# Mutational analysis of a minibinder against a Tlde1 domain-containing protein

The target is a bacterial Tlde1 domain-containing protein.

Target sequence: MAWTYHQSTGEMYHNGELVETGYSGRMTNKNNPDRQQVKGLGPIPRGKYRIDSFNSSKGPMTIVLKPDSSNEMFGRDAFRIHGERIHGPRGWASEGCIILGPNTRWSIIRSGDRDLEVVK

Starting binder sequence: QNKSTEKFDDAVDDLLDEHEERMKKKYSLRIRQRIEDRYADKLEEVKAKVKKEKDPNSPAVIKRLIKELEDGFDEIVDEVLAEEKANQ

A model of the two together, with the target as the first chain:
């Protein structure tokens, strides 16, 4: 509810205000709401998530997402919000995770708002 | 002990970028998506193998597993194209 990510645009909103445009997924599946079922390539599936914990598994300020049990996850798991790769081409860091810059990730961590919804 | 796969992941990204650029020039979105459905399975298979490696970032491991991906992708393209021809 507090955070909303749009699959089709990569836009992340906080309390209705646009914070950053990122992306989720890769190849023909990047930012494609019709491809959320494609493991390793499609965007993060629509539904509700809890912002569960923070670590450095995919670089600094990696945010772990736990899907609500009502979500259709297509057998996909291990979703996070993390940053762009330091090396290699930009736009290729996602296998389905949400990619956002460090300022937005820090805002998520500081906010105390732990509800995320992913919509078309 | 954290087994990073960073160099392997970078090599996969390079491979996928090269394939996307090539496929985009040759095939419709529908055909590319059929190919990518099968790429997804192959990617997961090879990623499982890299996680079992003692040194997943060694050049030898990366070269071997990237070749496995390349060969698998080539086979997938051939399969999808043959299926498209059969459906004409």

All structures, and every gain, loss or lack of change in affinity, are computed rather than measured.

## 1. D13W and E20V

The binder is modified through D13W and E20V, and its predicted affinity falls sharply. In the parent, initially the starting design, D13 on helix 1 forms salt bridges with target R26 and R85, while E20 packs against target M27 and W92. The variant cannot be placed reliably. A bulky, uncharged indole may fit poorly beside the arginines, though valine could also contribute.

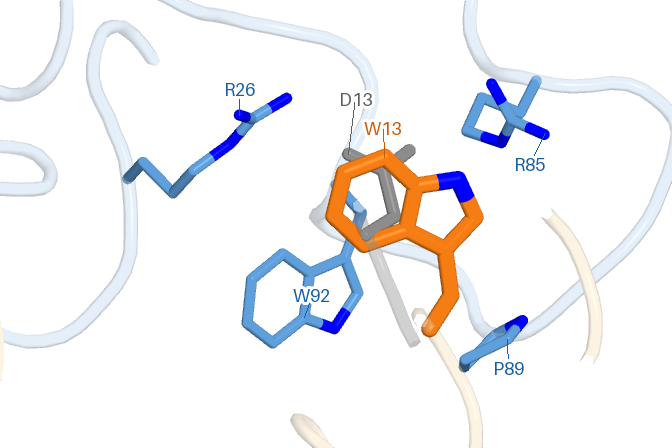
D13W beside target R26, R85 and W92, with the old side chain gray, the new one orange and target residues blue. Dashes in these pictures mark polar contacts in a single prediction; a bond that most other predictions lack is treated as absent in the text.

## 2. D37Q and A40D

For the D37Q/A40D variant, predicted affinity drops far below the parent's, and the binding mode is uncertain. On helix 2, glutamine removes the charge that pairs D37 with target R35. A40 only grazes target V38, K39 and L41, a partly nonpolar patch where a carboxylate may be costly to bury.

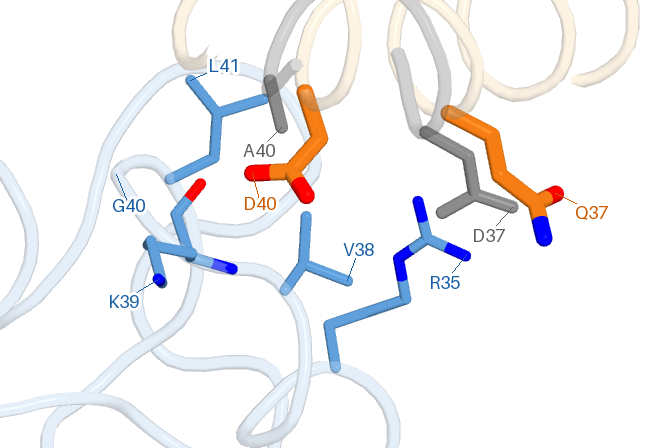
D37Q and A40D with target R35, V38, K39 and L41.

## 3. L16G and A40W

L16G and A40W leave the design a weaker predicted binder, without a dependable pose. The parent's L16 rests against target R26, M27 and W92. Glycine gives up that packing and tends to destabilize helices, while tryptophan may be too large for position 40.

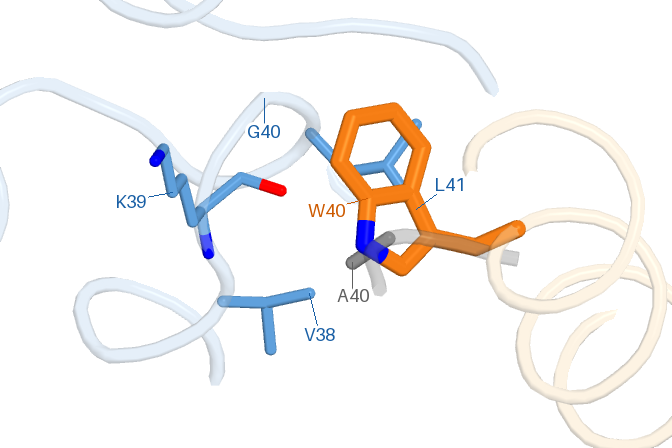
A40W near target V38, K39, G40 and L41.

## 4. E36A and K47E

With E36A and K47E in place, the target is predicted to be engaged far worse than by the parent, and no convincing complex emerges. Both sites lie on helix 2. E36 packs against target M27 and T28 and hydrogen-bonds to N29 and to the side chain and backbone of T28, bonds that alanine cannot make. K47E puts a like charge where the parent has a salt bridge with target E95. Either change could explain the decline.

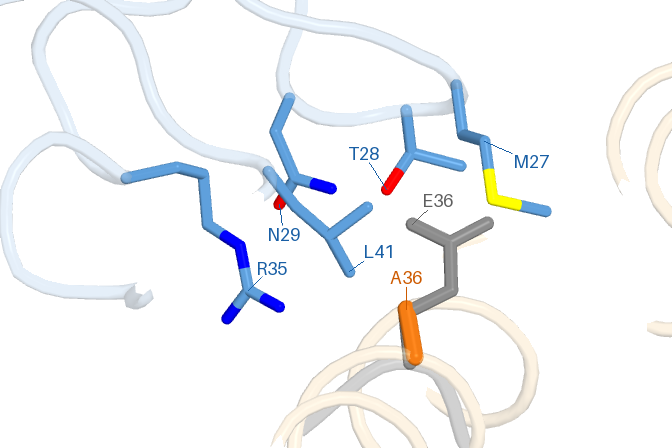
E36A, overlaid on the parent's pose, with target M27, T28 and N29.

## 5. E6Y and L16M

The mutations E6Y and L16M lower predicted affinity and leave the pose unresolved. E6, on helix 1, only brushes target R85 and H87. Methionine keeps position 16 hydrophobic but may fit less snugly than branched leucine, although its effect cannot be separated from that of the tyrosine.

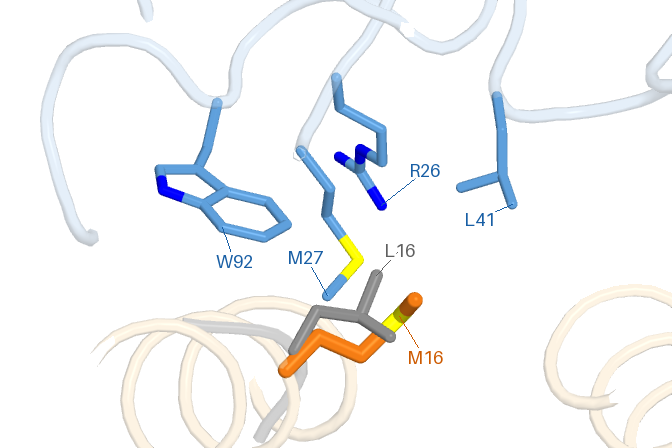
L16M among target R26, M27, L41 and W92.

## 6. L16Y and D37Y

For the L16Y/D37Y variant, computed affinity falls steeply, with no trustworthy placement on the target. Tyrosine may crowd the site that L16 fills beside target M27 and W92, and at position 37 it cannot form the salt bridge with target R35.

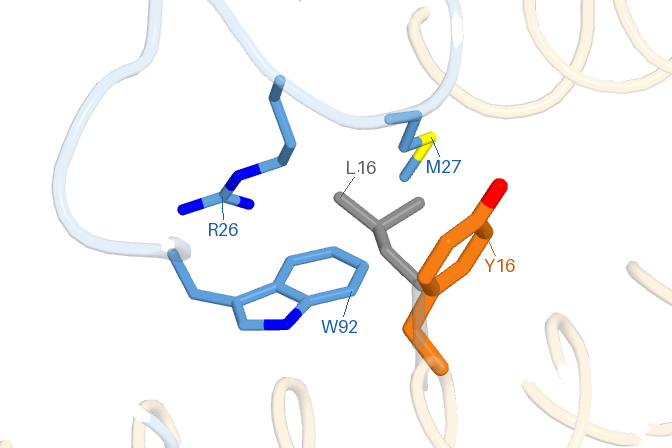
L16Y against target R26, M27 and W92.

## 7. D10E and D13S

D10E and D13S make the design a stronger predicted binder, and this variant becomes the parent. On helix 1, E10 gives up the aspartate's salt bridge and only skims target R85. S13 replaces salt bridges to target R26 and R85 with hydrogen bonds to both, plus a backbone hydrogen bond with R26. Binder Q33 also gains packing against target T28. A small polar residue may suit position 13, but neither mutation is tested alone.

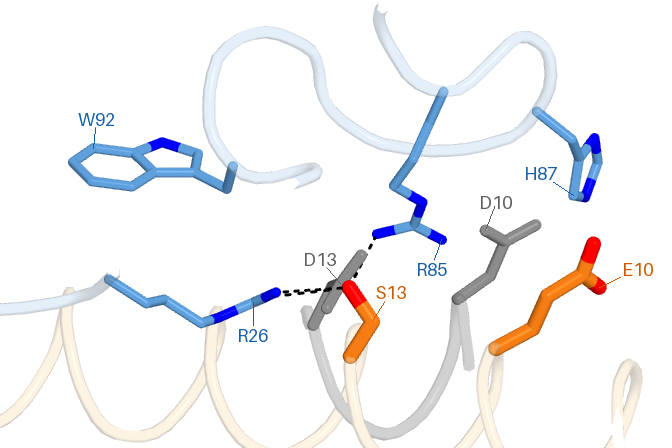
D10E and D13S with target R26, R85, H87 and W92.

## 8. D14A, D17Y and E20L

With D14A, D17Y and E20L on helix 1, predicted binding is worse than the parent's. A14 loses the salt bridge to target R85. Y17 trades the parent's salt bridges with target R26 and R85 for packing on W92, keeping contact with P89, while L20 retains target M27 and W92. Elsewhere, binder L16 gains target W92 and binder E44 pairs with target K39, but binder S13 loses its backbone bond with target R26 and binder L43 leaves target L41. The losses apparently outweigh the gains.

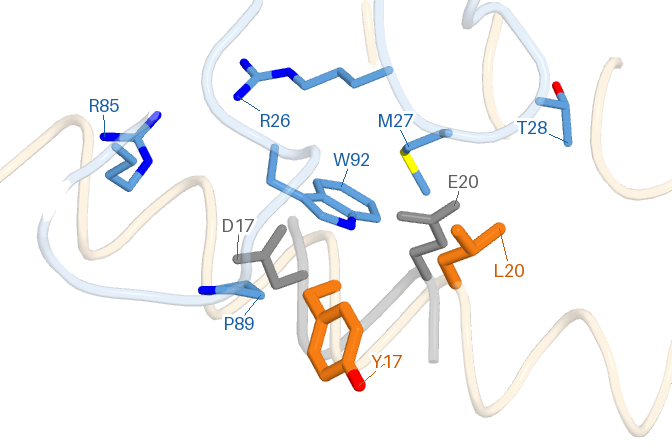
D17Y and E20L with target R26, M27, R85, P89 and W92.

## 9. D55N

The binder is altered by D55N, and its predicted affinity holds about steady. Neither side chain at this loop position makes a lasting target contact, so the charge seems unimportant. The parent is retained.

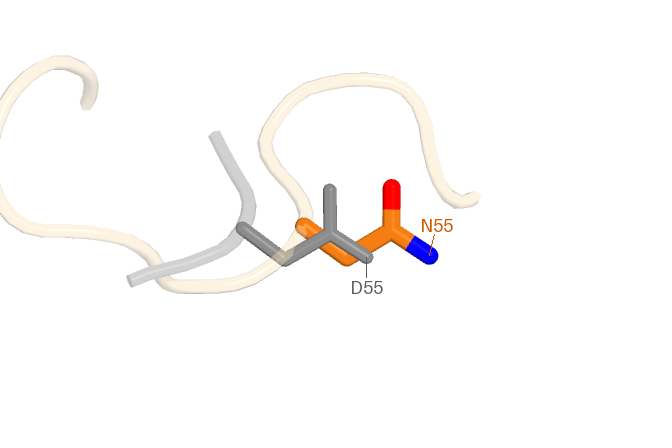
D55N, with no target residue close enough to be drawn.

## 10. V12I and D37E

For the V12I/D37E variant, predicted affinity is far lower than the parent's, and the pose is indeterminate. V12, on helix 1, lies just within reach of target E95. Glutamate preserves the charge at position 37, so the salt bridge to target R35 may require the shorter aspartate. The added bulk of I12 is an alternative explanation.

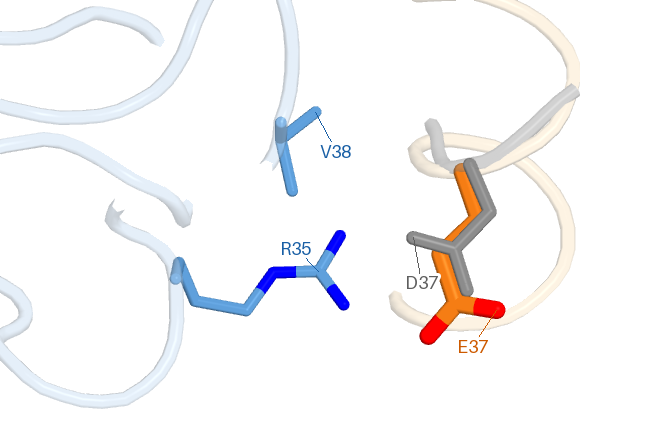
D37E, overlaid on the parent's pose, with target R35 and V38.

## 11. D17A, R32Q and A86E

D17A, R32Q and A86E yield a stronger predicted binder, which becomes the parent. A17 exchanges salt bridges with target R26 and R85, and contact with P89, for packing against W92. Q32, on helix 2, packs on target T28 as arginine does, and E86, on helix 3, makes no persistent contact. Binder L16 gains target W92 and binder Q33 hydrogen-bonds to target T28, while binder S13 loses its backbone bond with target R26 and its bond to R85. A small residue at 17 may let the helix settle against W92, though no mutation is isolated.

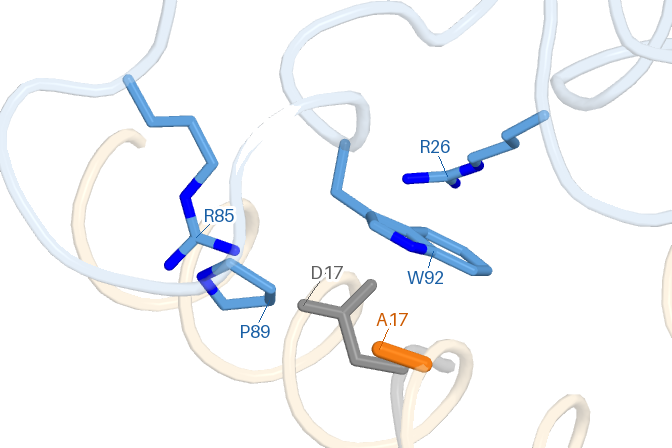
D17A with target R26, R85, P89 and W92.

## 12. E20W

With E20W in place, the target is predicted to be engaged better than by the parent, and the mutation is carried forward. Like glutamate, W20 packs against target M27 and W92, but it also reaches T28. Binder E10 gains a backbone hydrogen bond with target R85. This single mutation accounts for the gain, plausibly because a broad indole covers the methionine and tryptophan better than a charged side chain does.

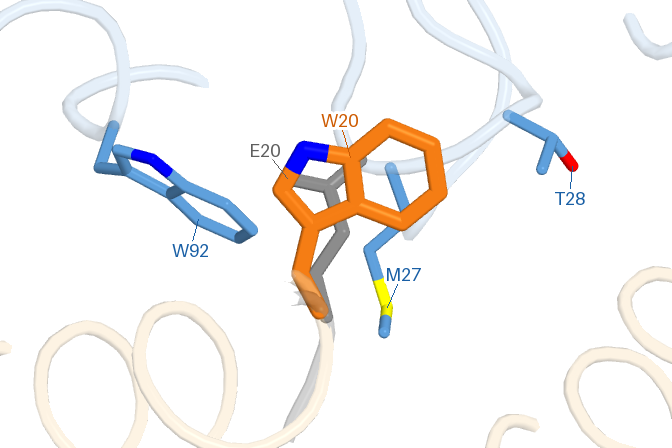
E20W against target M27, T28 and W92.

## 13. E36F and E44G

Introducing E36F and E44G sharply reduces predicted affinity, and no reliable pose is found. Phenylalanine, like alanine earlier, cannot reproduce the hydrogen bonds of E36 to target T28 and N29. Glycine removes the packing of E44 on target K39 and may also loosen helix 2.

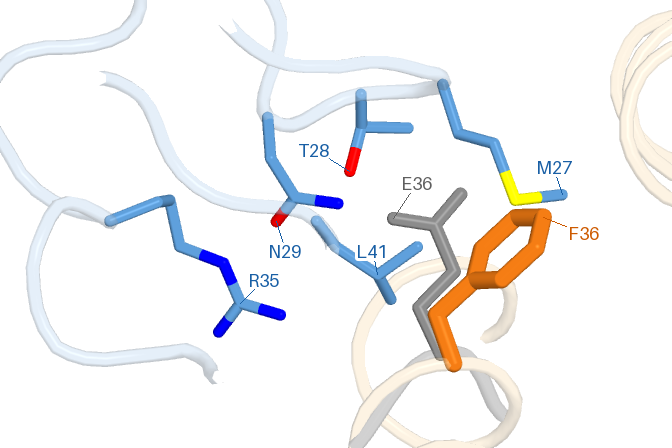
E36F, overlaid on the parent's pose, with target M27, T28 and N29.

## 14. K3N

For the K3N variant, predicted affinity stays roughly level. This loop position near the binder's N terminus has no sustained target contact before or after mutation, and the parent is kept.

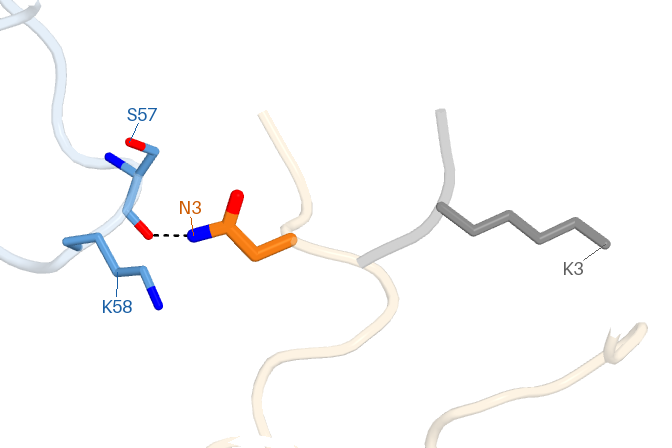
K3N near target S57 and K58, with the parent overlaid on the variant's pose.

## 15. R64K

R64K leaves the design about as good a predicted binder as the parent, and is not adopted. The swap conserves charge on helix 3, where neither residue holds a contact with the target.

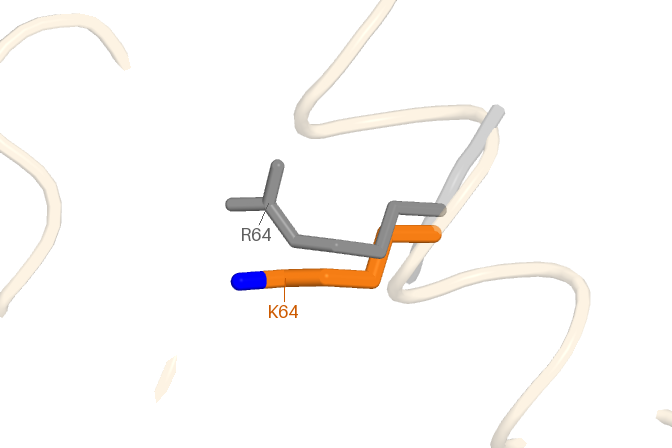
R64K, with no target residue near enough to show.

## 16. D14E and L29G

With D14E and L29G, modelled binding is weaker than the parent's. E14 loses the salt bridge to target R85 and only grazes G88 and P89, while G29, on helix 2, gives up packing against target T28. Binder E6 now pairs with target R85, binder S13 meets target P89, and binder E10 contacts target H87 but loses its backbone bond with R85. These rearrangements apparently fail to compensate.

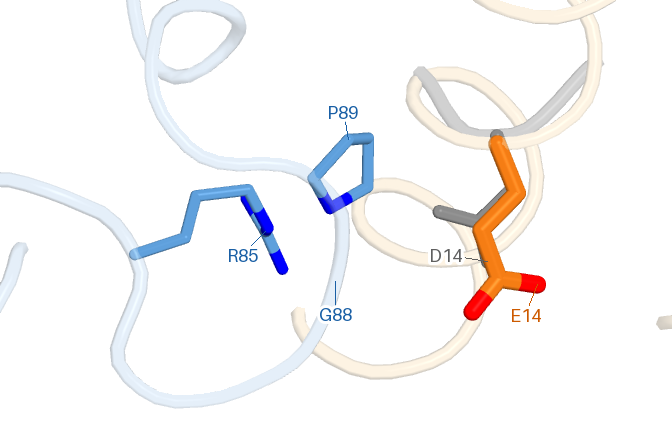
D14E with target R85, G88 and P89.

## 17. E44Q and V50A

The binder is modified through E44Q and V50A, both on helix 2, and its predicted affinity rises. Q44 packs against target K39 just as glutamate does, and position 50 has no stable target contact in either form. The contacts do not explain the gain. Both mutations are kept.

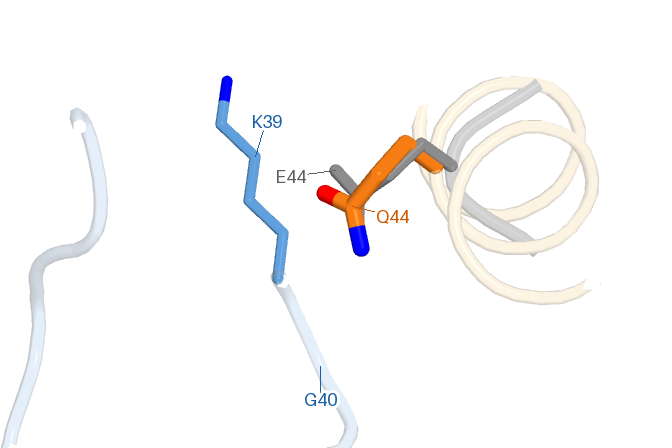
E44Q beside target K39 and G40.

## Final design and target preferences

Variant 17 is the best design overall, with a confidently modelled interface and far better predicted binding than the start. It carries D10E, D13S, D17A, E20W, R32Q, E44Q, V50A and A86E.

Final binder sequence: QNKSTEKFDEAVSDLLAEHWERMKKKYSLRIQQRIEDRYADKLQEVKAKAKKEKDPNSPAVIKRLIKELEDGFDEIVDEVLAEEKENQ

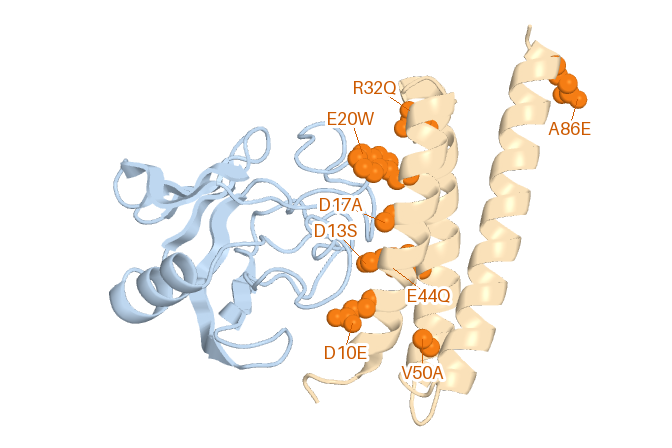
The final complex, with the target pale blue, the binder pale orange and side chains that differ from the start as orange spheres.

The predictions favor a binder that covers target M27 and W92 with nonpolar side chains from helix 1: leucine at 16, alanine at 17 and tryptophan at 20. Only the tryptophan's benefit is shown in isolation. Beside this patch, they favor a small polar residue at 13 to hydrogen-bond with target R26 and the W92 backbone, and aspartate at 14 to pair with target R85.

On helix 2, the favored arrangement has E36 hydrogen-bonding to target T28 and N29, with binder L29, Q32 and Q33 packed around T28. Binder D37 and K47 form salt bridges with target R35 and E95, while binder Y39, L43 and Q44 rest on target M27, L41 and K39, respectively.

The predictions disfavor replacing binder D14, L16, E36 or D37, even conservatively where that is tried, as well as bulk at 13, bulk or charge at 40, an acid at 47 and glycine in the contacting helices. Each caution rests on variants with more than one mutation. Modest changes at binder positions 3, 55 and 64 make little predicted difference.